# Nanobody variants against Arabidopsis CRRSP14

The target was putative cysteine-rich repeat secretory protein 14 (CRRSP14) from Arabidopsis thaliana.

Target sequence: LNMNNPYLYHKCSANQGEYKLGSLYKKSLDSGIQQLSKDNEVFRGGFVYMDHTDPNGTLRVYITFQCRGDIYGSHCRSCFATARAELFKRCPRDKAAIIWYDQCFLEFSSISTGGKINYDDNICIDTARARPNAKTHTGDDSVLEFLRLFENLTNIAVTKRNNFVKDVEKPALYAAGEKRFGNKKIYVMVQCTHDLTPRACVECVNHNVRQFQDCYEDKPVGLKKGARVLGRSCNFRFERYPFVNAKTSPNYLKF

Starting nanobody, numbered sequentially along the chain: QVQLQESGGGLVQAGGSLRLSCTTSGFTFSYYAFSWFRQAPGEEREFVGAISYSGENTDYADSVKGRFTISRDNAKNTFYLQMNSLKTEDTAVYYCAADRAYWFWYVSSAYDYWGQGTQVTVSS

This is the structural model for those sequences.
Amino acid sequence: LNMNNPYLYHKCSANQGEYKLGSLYKKSLDSGIQQLSKDNEVFRGGFVYMDHTDPNGTLRVYITFQCRGDIYGSHCRSCFATARAELFKRCPRDKAAIIWYDQCFLEFSSISTGGKINYDDNICIDTARARPNAKTHTGDDSVLEFLRLFENLTNIAVTKRNNFVKDVEKPALYAAGEKRFGNKKIYVMVQCTHDLTPRACVECVNHNVRQFQDCYEDKPVGLKKGARVLGRSCNFRFERYPFVNAKTSPNYLKF
Amino acid sequence: QVQLQESGGGLVQAGGSLRLSCTTSGFTFSYYAFSWFRQAPGEEREFVGAISYSGENTDYADSVKGRFTISRDNAKNTFYLQMNSLKTEDTAVYYCAADRAYWFWYVSSAYDYWGQGTQVTVSS
Repeated sequence: LNMNNPYLYHKCSANQGEYKLGSLYKKSLDSGIQQLSKDNEVFRGGFVYMDHTDPNGTLRVYITFQCRGDIYGSHCRSCFATARAELFKRCPRDKAAIIWYDQCFLEFSSISTGGKINYDDNICIDTARARPNAKTHTGDDSVLEFLRLFENLTNIAVTKRNNFVKDVEKPALYAAGEKRFGNKKIYVMVQCTHDLTPRACVECVNHNVRQFQDCYEDKPVGLKKGARVLGRSCNFRFERYPFVNAKTSPNYLKF
Repeated sequence: QVQLQESGGGLVQAGGSLRLSCTTSGFTFSYYAFSWFRQAPGEEREFVGAISYSGENTDYADSVKGRFTISRDNAKNTFYLQMNSLKTEDTAVYYCAADRAYWFWYVSSAYDYWGQGTQVTVSS
């Protein structure tokens, strides 16, 4: 029925140019997307990077799709269907585009980026500016506790296998968890595209956490109600409410 | 005003040990991740090992794993490199580097703050 999969953001990348309806580029892109849609292994594992070419081998289209690390099977497929429809609707002529939904992202490009960190187009999104806290004793401590949660999740993401997907030896490159701060809880998730090495994933997440601090130069992280950094190679999110399914999140961490 | 100062370098015979120290000032030590890099003459600066801001996570270059140990002492604002079973290949100028981040970096270009370096020479 209805897919509960909120839209987050999209980017139509003008710097790679446009294609015409009916062009070889468009035909190759449509063929690659259609091939992806039929591949059950993509939705079982929740990730694909596809290097797709036209029949003559003259044009290449690169497609990346990833579901959030707690989303598998039919829910992952449903997110793909939504992302596919909306990406072409929002970016109808661009050779490169990306769309992020709460549960997945879909990207295509004329330029290869597989296995490498792509720092382009990172997007800081905050939920709302935190009200000044009447409890003066929580500000500084919450920043350190926040960083410890990110550190613990980063370690889990790059060292622990996904315990919900059999026969995958590589670390999950995803972790989520929660930690209590006084009377409140904070919920955190980190995820890298699964084509990265563990060291590349750490660098990507470290960069995005640092970039988040720069997005709000005059505000400590602990004053935000929630935020995320969306990236092409990794993302993180924190909120004051649960936003992933803890039961299907591999290696879910409670403090 | 931020300063990093390496010490503890010197001449040592192969198989020996040295302990390098990186003493810091001008920032809140506990918010920073630290790395050691080294550079031999005519070569690029090479990652040696690193430690996260909390001290809970470390990593090392393959060439030094099992021989080198990194630690930090927040009370002394000091970051250490214990080098054991030294080889002539370990001869280099050793630099400490710092960044305000919860995790460390493997590439030298990511670091804003550097020490001046300390020479380590391993003779056969």

All structures and binding outcomes here were predicted by a model rather than measured.

## Step 1: A to Y at position 101

Per the model, binding fell sharply after A to Y at position 101, in CDR3. The alanine had only grazed target N206, and the tyrosine variant could not be placed reliably. A ring was probably too bulky here, so the starting design remained the parent.

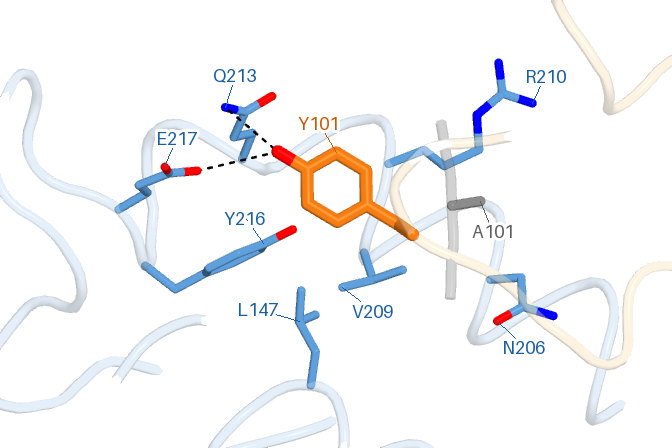
A to Y at position 101 near target N206, V209 and R210, with the old side chain gray, the new one orange and target residues blue. Only one of the repeated predictions is pictured each time, with dashes for its possible hydrogen bonds; the discussion ignores those that don't recur across predictions.

## Step 2: A to T at position 101

With A to T at position 101, predicted binding was down against the parent. Threonine pressed against target N206 and hydrogen-bonded to it, but binder Y60, W103 and Y106 lost their backbone hydrogen bonds to the target. The branched side chain may have nudged the binder out of register, and the mutation was dropped.

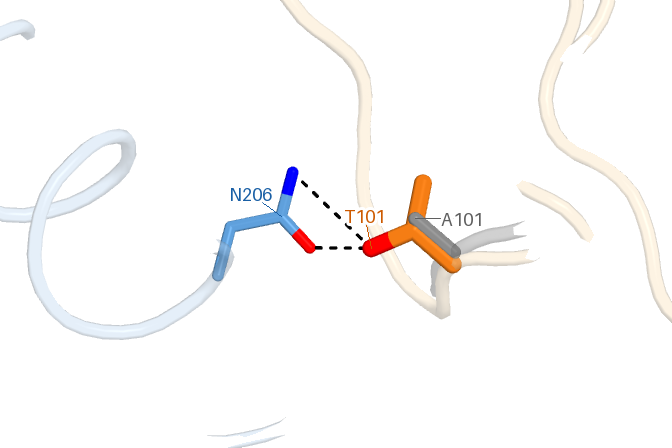
A to T at position 101, beside target N206.

## Step 3: W to Q at position 105

After W to Q at position 105, the binder was predicted to hold more loosely. This CDR3 tryptophan had lain against target E203, N206 and H207, which glutamine only brushed. A slim polar side chain apparently could not replace the broad ring, so tryptophan stayed.

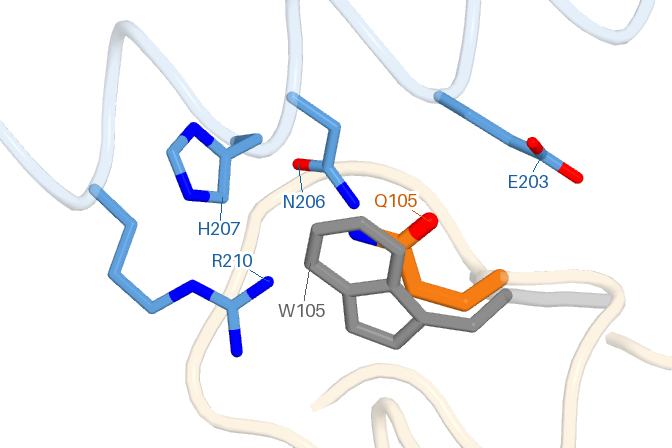
W to Q at position 105, with target E203, N206, H207 and R210.

## Step 4: A to S at position 101

Modelled with the target, the variant with A to S at position 101 seemed a slightly stronger binder. Alanine had skimmed target N206, and serine skimmed both N206 and R210, too little change to explain the gain. Serine presumably fitted where larger residues had not. This became the parent.

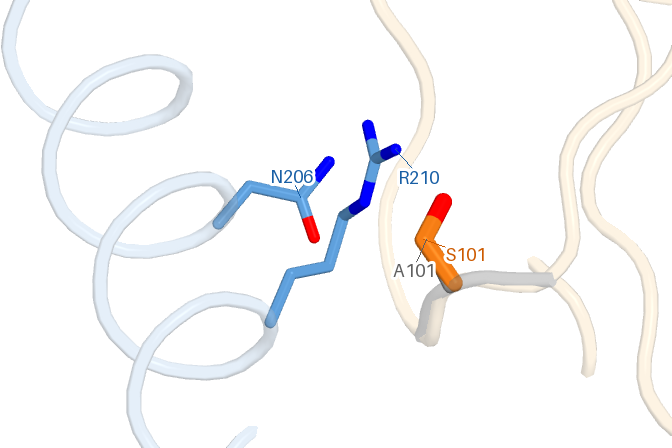
A to S at position 101, with target N206 and R210.

## Step 5: S to G at position 52

Against the parent, S to G at position 52 lost heavily on predicted affinity. This CDR2 serine had hydrogen-bonded to target E151, and with glycine no convincing complex emerged. Removing the hydroxyl and loosening the backbone could both have contributed. Serine was retained.

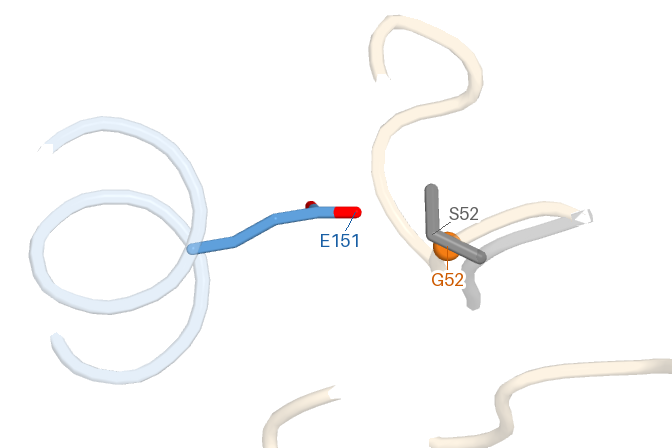
S to G at position 52, beside target E151.

## Step 6: Y to M at position 53, Y to E at position 106

The model said Y to M at position 53 with Y to E at position 106 greatly weakened the interface. In CDR2, Y53 had rested on target L144, L147, R148 and E151, hydrogen-bonding to the backbone of L144 and R148. In CDR3, Y106 had leaned on target R199 and E203.

The variant had no dependable binding mode and was discarded. It removed two rings and may have set an acid against target E203, but neither mutation was tested alone.

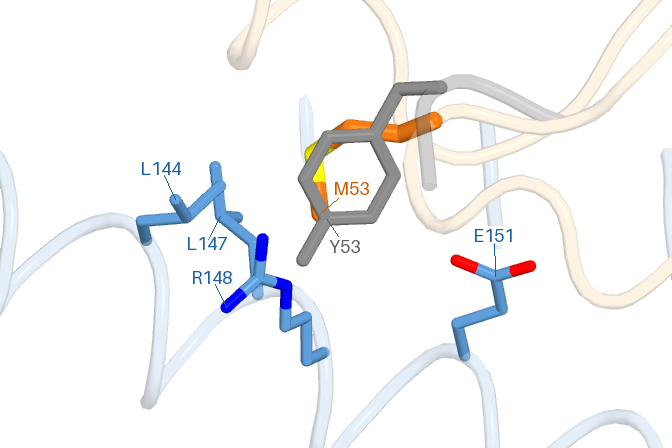
Y to M at position 53, with target L144, L147, R148 and E151.

## Step 7: Y to W at position 53, W to Y at position 103

Computed binding moved upward after Y to W at position 53 and W to Y at position 103. Binder W53 still covered target L144, L147 and R148, trading the bonds to their backbone for a hydrogen bond to E151. In CDR3, Y103 kept contact with target E151, T154, N155 and V202, let go of N206 and hydrogen-bonded to N155. Binder S101 also gained a hydrogen bond to target N206.

Both positions stayed aromatic, perhaps with better-placed polar groups. The credit belonged to the pair, which was carried forward.

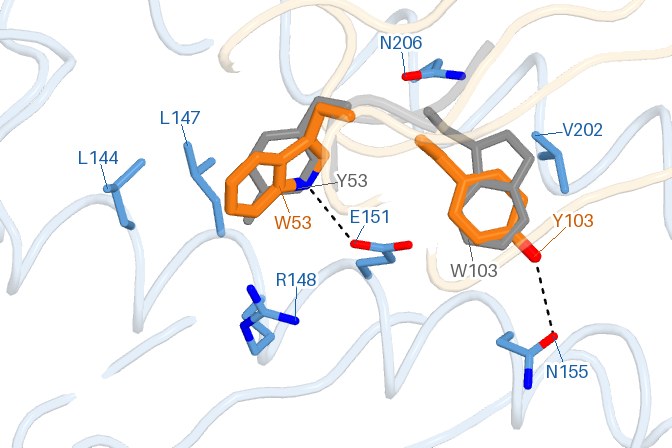
Y to W at position 53 and W to Y at position 103, with target residues including L144, R148, E151 and N155.

## Step 8: W to L at position 53, A to K at position 110

With W to L at position 53 and A to K at position 110, predicted binding was down. Leucine reached only target L144, giving up L147, R148 and E151. In CDR3, where alanine had hardly met target R210, lysine formed a salt bridge with target E203. That apparently could not offset the lost contacts, and the parent stood.

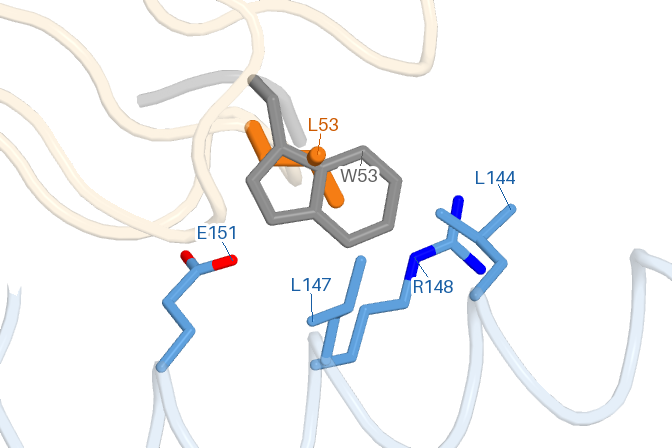
W to L at position 53, with target L144, L147, R148 and E151.

## Step 9: F to L at position 104

After F to L at position 104, the binder was expected to bind far more loosely. This CDR3 residue had hydrogen-bonded to target N206 through its backbone, which leucine could also do, yet the model found no trustworthy placement. The contacts did not explain this, though the ring may have supported the loop's shape. Phenylalanine stayed.

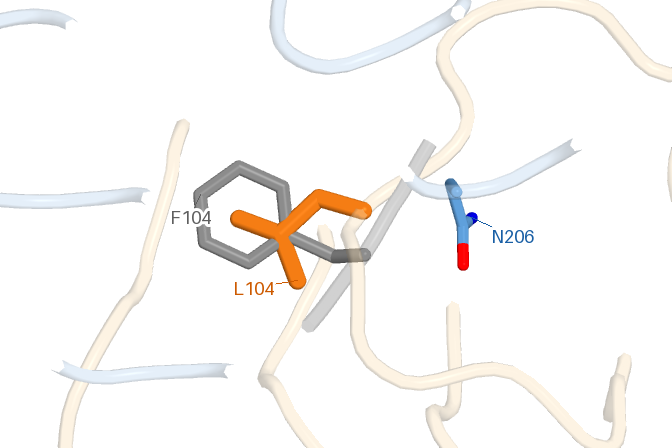
F to L at position 104, beside target N206.

## Step 10: D to Y at position 99

The modelled variant with D to Y at position 99 looked a much weaker binder. This CDR3 aspartate had formed a salt bridge with target R210, and tyrosine left the complex uncertain. Lost charge pairing, added bulk or both were plausible causes, and the mutation was dropped.

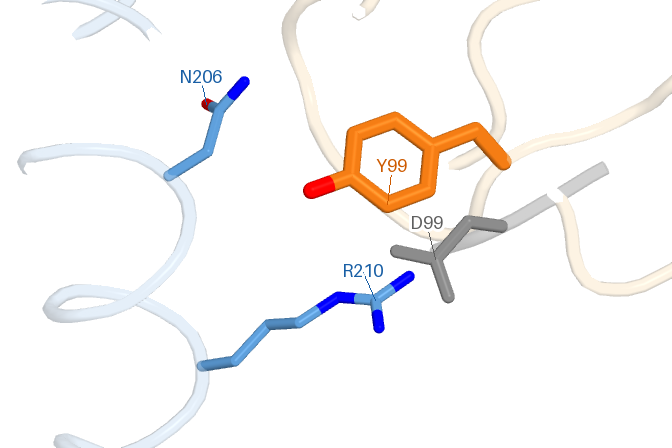
D to Y at position 99, with target N206 and R210.

## Step 11: V to E at position 107, A to R at position 110

Against the parent, V to E at position 107 with A to R at position 110, both in CDR3, won on predicted affinity. Where alanine had offered almost no contact, arginine made a salt bridge with target E203 and hydrogen bonds to target Y119 and H207. Binder E107 kept valine's packing and backbone hydrogen bond with target E203, although it brought like charges together.

Arginine's reach and multiple donors plausibly outweighed that repulsion, but the two effects were not separated. The pair entered the parent.

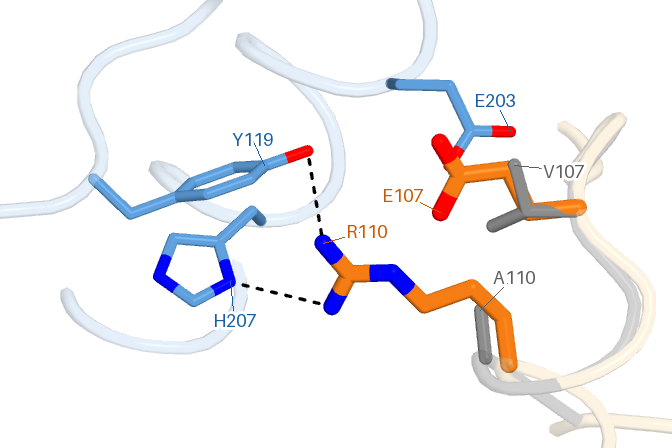
V to E at position 107 and A to R at position 110, with target Y119, E203 and H207.

## Step 12: Y to I at position 102, W to H at position 105

The model said Y to I at position 102 with W to H at position 105 severely weakened the interface. In CDR3, Y102 had spanned target F150, E151, T154, V205, N206 and V209, hydrogen-bonding to T154. Isoleucine picked up target L147 but lost T154, V205 and N206. Histidine gained a hydrogen bond to target E203 but lost H207. The smaller side chains seemingly covered this helical surface less well, and neither was kept.

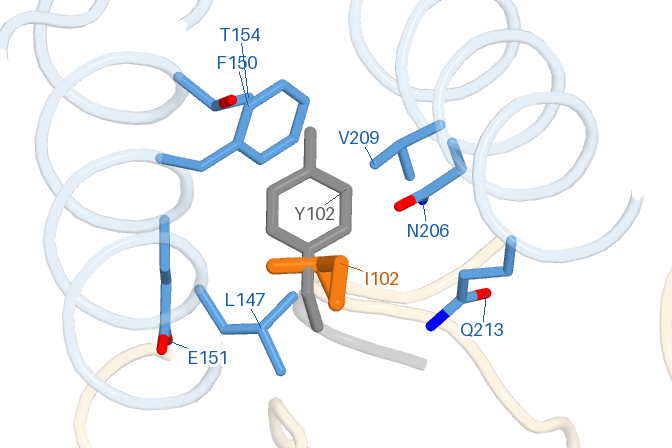
Y to I at position 102, with target residues including F150, T154, N206 and V209.

## Step 13: W to K at position 53, E to V at position 107

Computed binding dropped steeply after W to K at position 53 and E to V at position 107. The binder sat differently: K53 left the target's L144 patch for a salt bridge with target E217, and V107 met target E151 instead of E203. Since valine had been tolerated earlier, losing the ring was the likelier cause, though this was not isolated. The parent was unchanged.

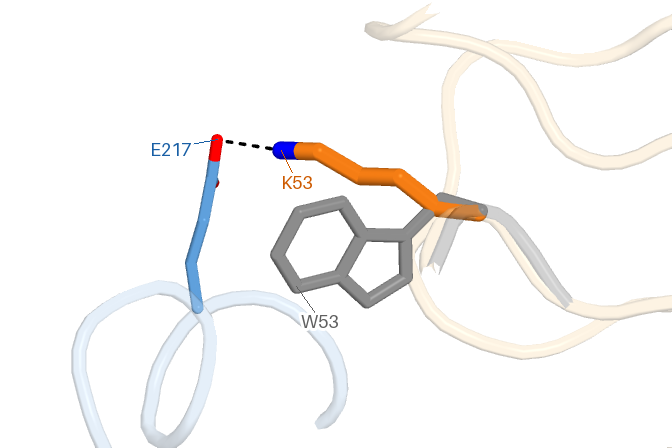
W to K at position 53 near target E217, with the old binder overlaid on the new pose.

## Step 14: W to H at position 105, E to N at position 107

With W to H at position 105 and E to N at position 107, predicted binding was down. Histidine again bonded to target E203 and lost H207. Asparagine kept the backbone bond to target E203 without the repulsion, but binder R110 lost its salt bridge to that residue and its hydrogen bond to target H207, and sat near the target's own positive R210. Those costs probably exceeded the relief, and the pair was dropped.

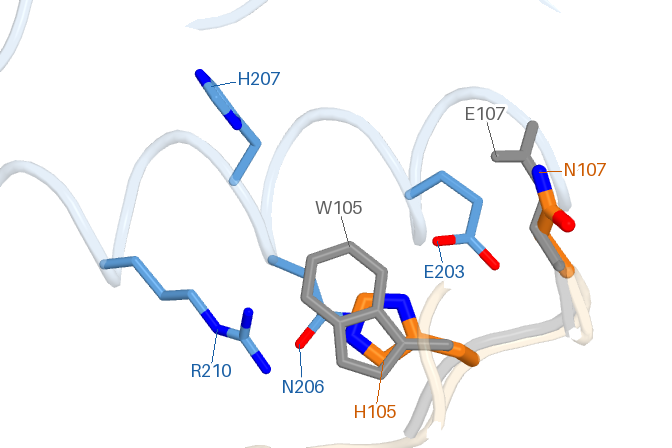
W to H at position 105 and E to N at position 107, with target E203, N206, H207 and R210.

## The best design and what the predictions favored

The best design came from step 11, carrying W53, S101, Y103, E107 and R110. It had a confidently modelled interface and was predicted to bind far better than the start.

Final sequence: QVQLQESGGGLVQAGGSLRLSCTTSGFTFSYYAFSWFRQAPGEEREFVGAISWSGENTDYADSVKGRFTISRDNAKNTFYLQMNSLKTEDTAVYYCAADRSYYFWYESSRYDYWGQGTQVTVSS

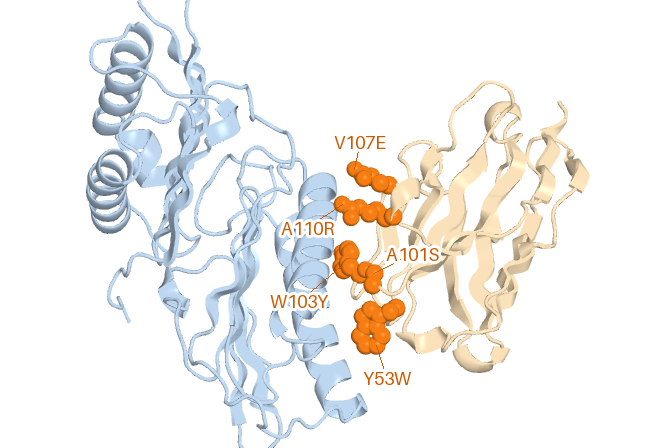
The final complex, with the target pale blue, the binder pale orange and side chains that differ from the start as orange spheres.

The predictions favored aromatic side chains across the target's helices: binder W53, Y102, Y103, W105 and Y106, with F104 possibly shaping CDR3. Around them, they favored polar partners: binder S52 for target E151, a small S101 for target N206, an acidic D99 for target R210, and a long, basic R110, introduced alongside E107, for target E203.

They disfavored bulk or branching at binder position 101, glycine at 52 and tyrosine at 99. Every variant that replaced one of those aromatics with a non-aromatic residue or histidine also fared worse, even when it gained a hydrogen bond or salt bridge.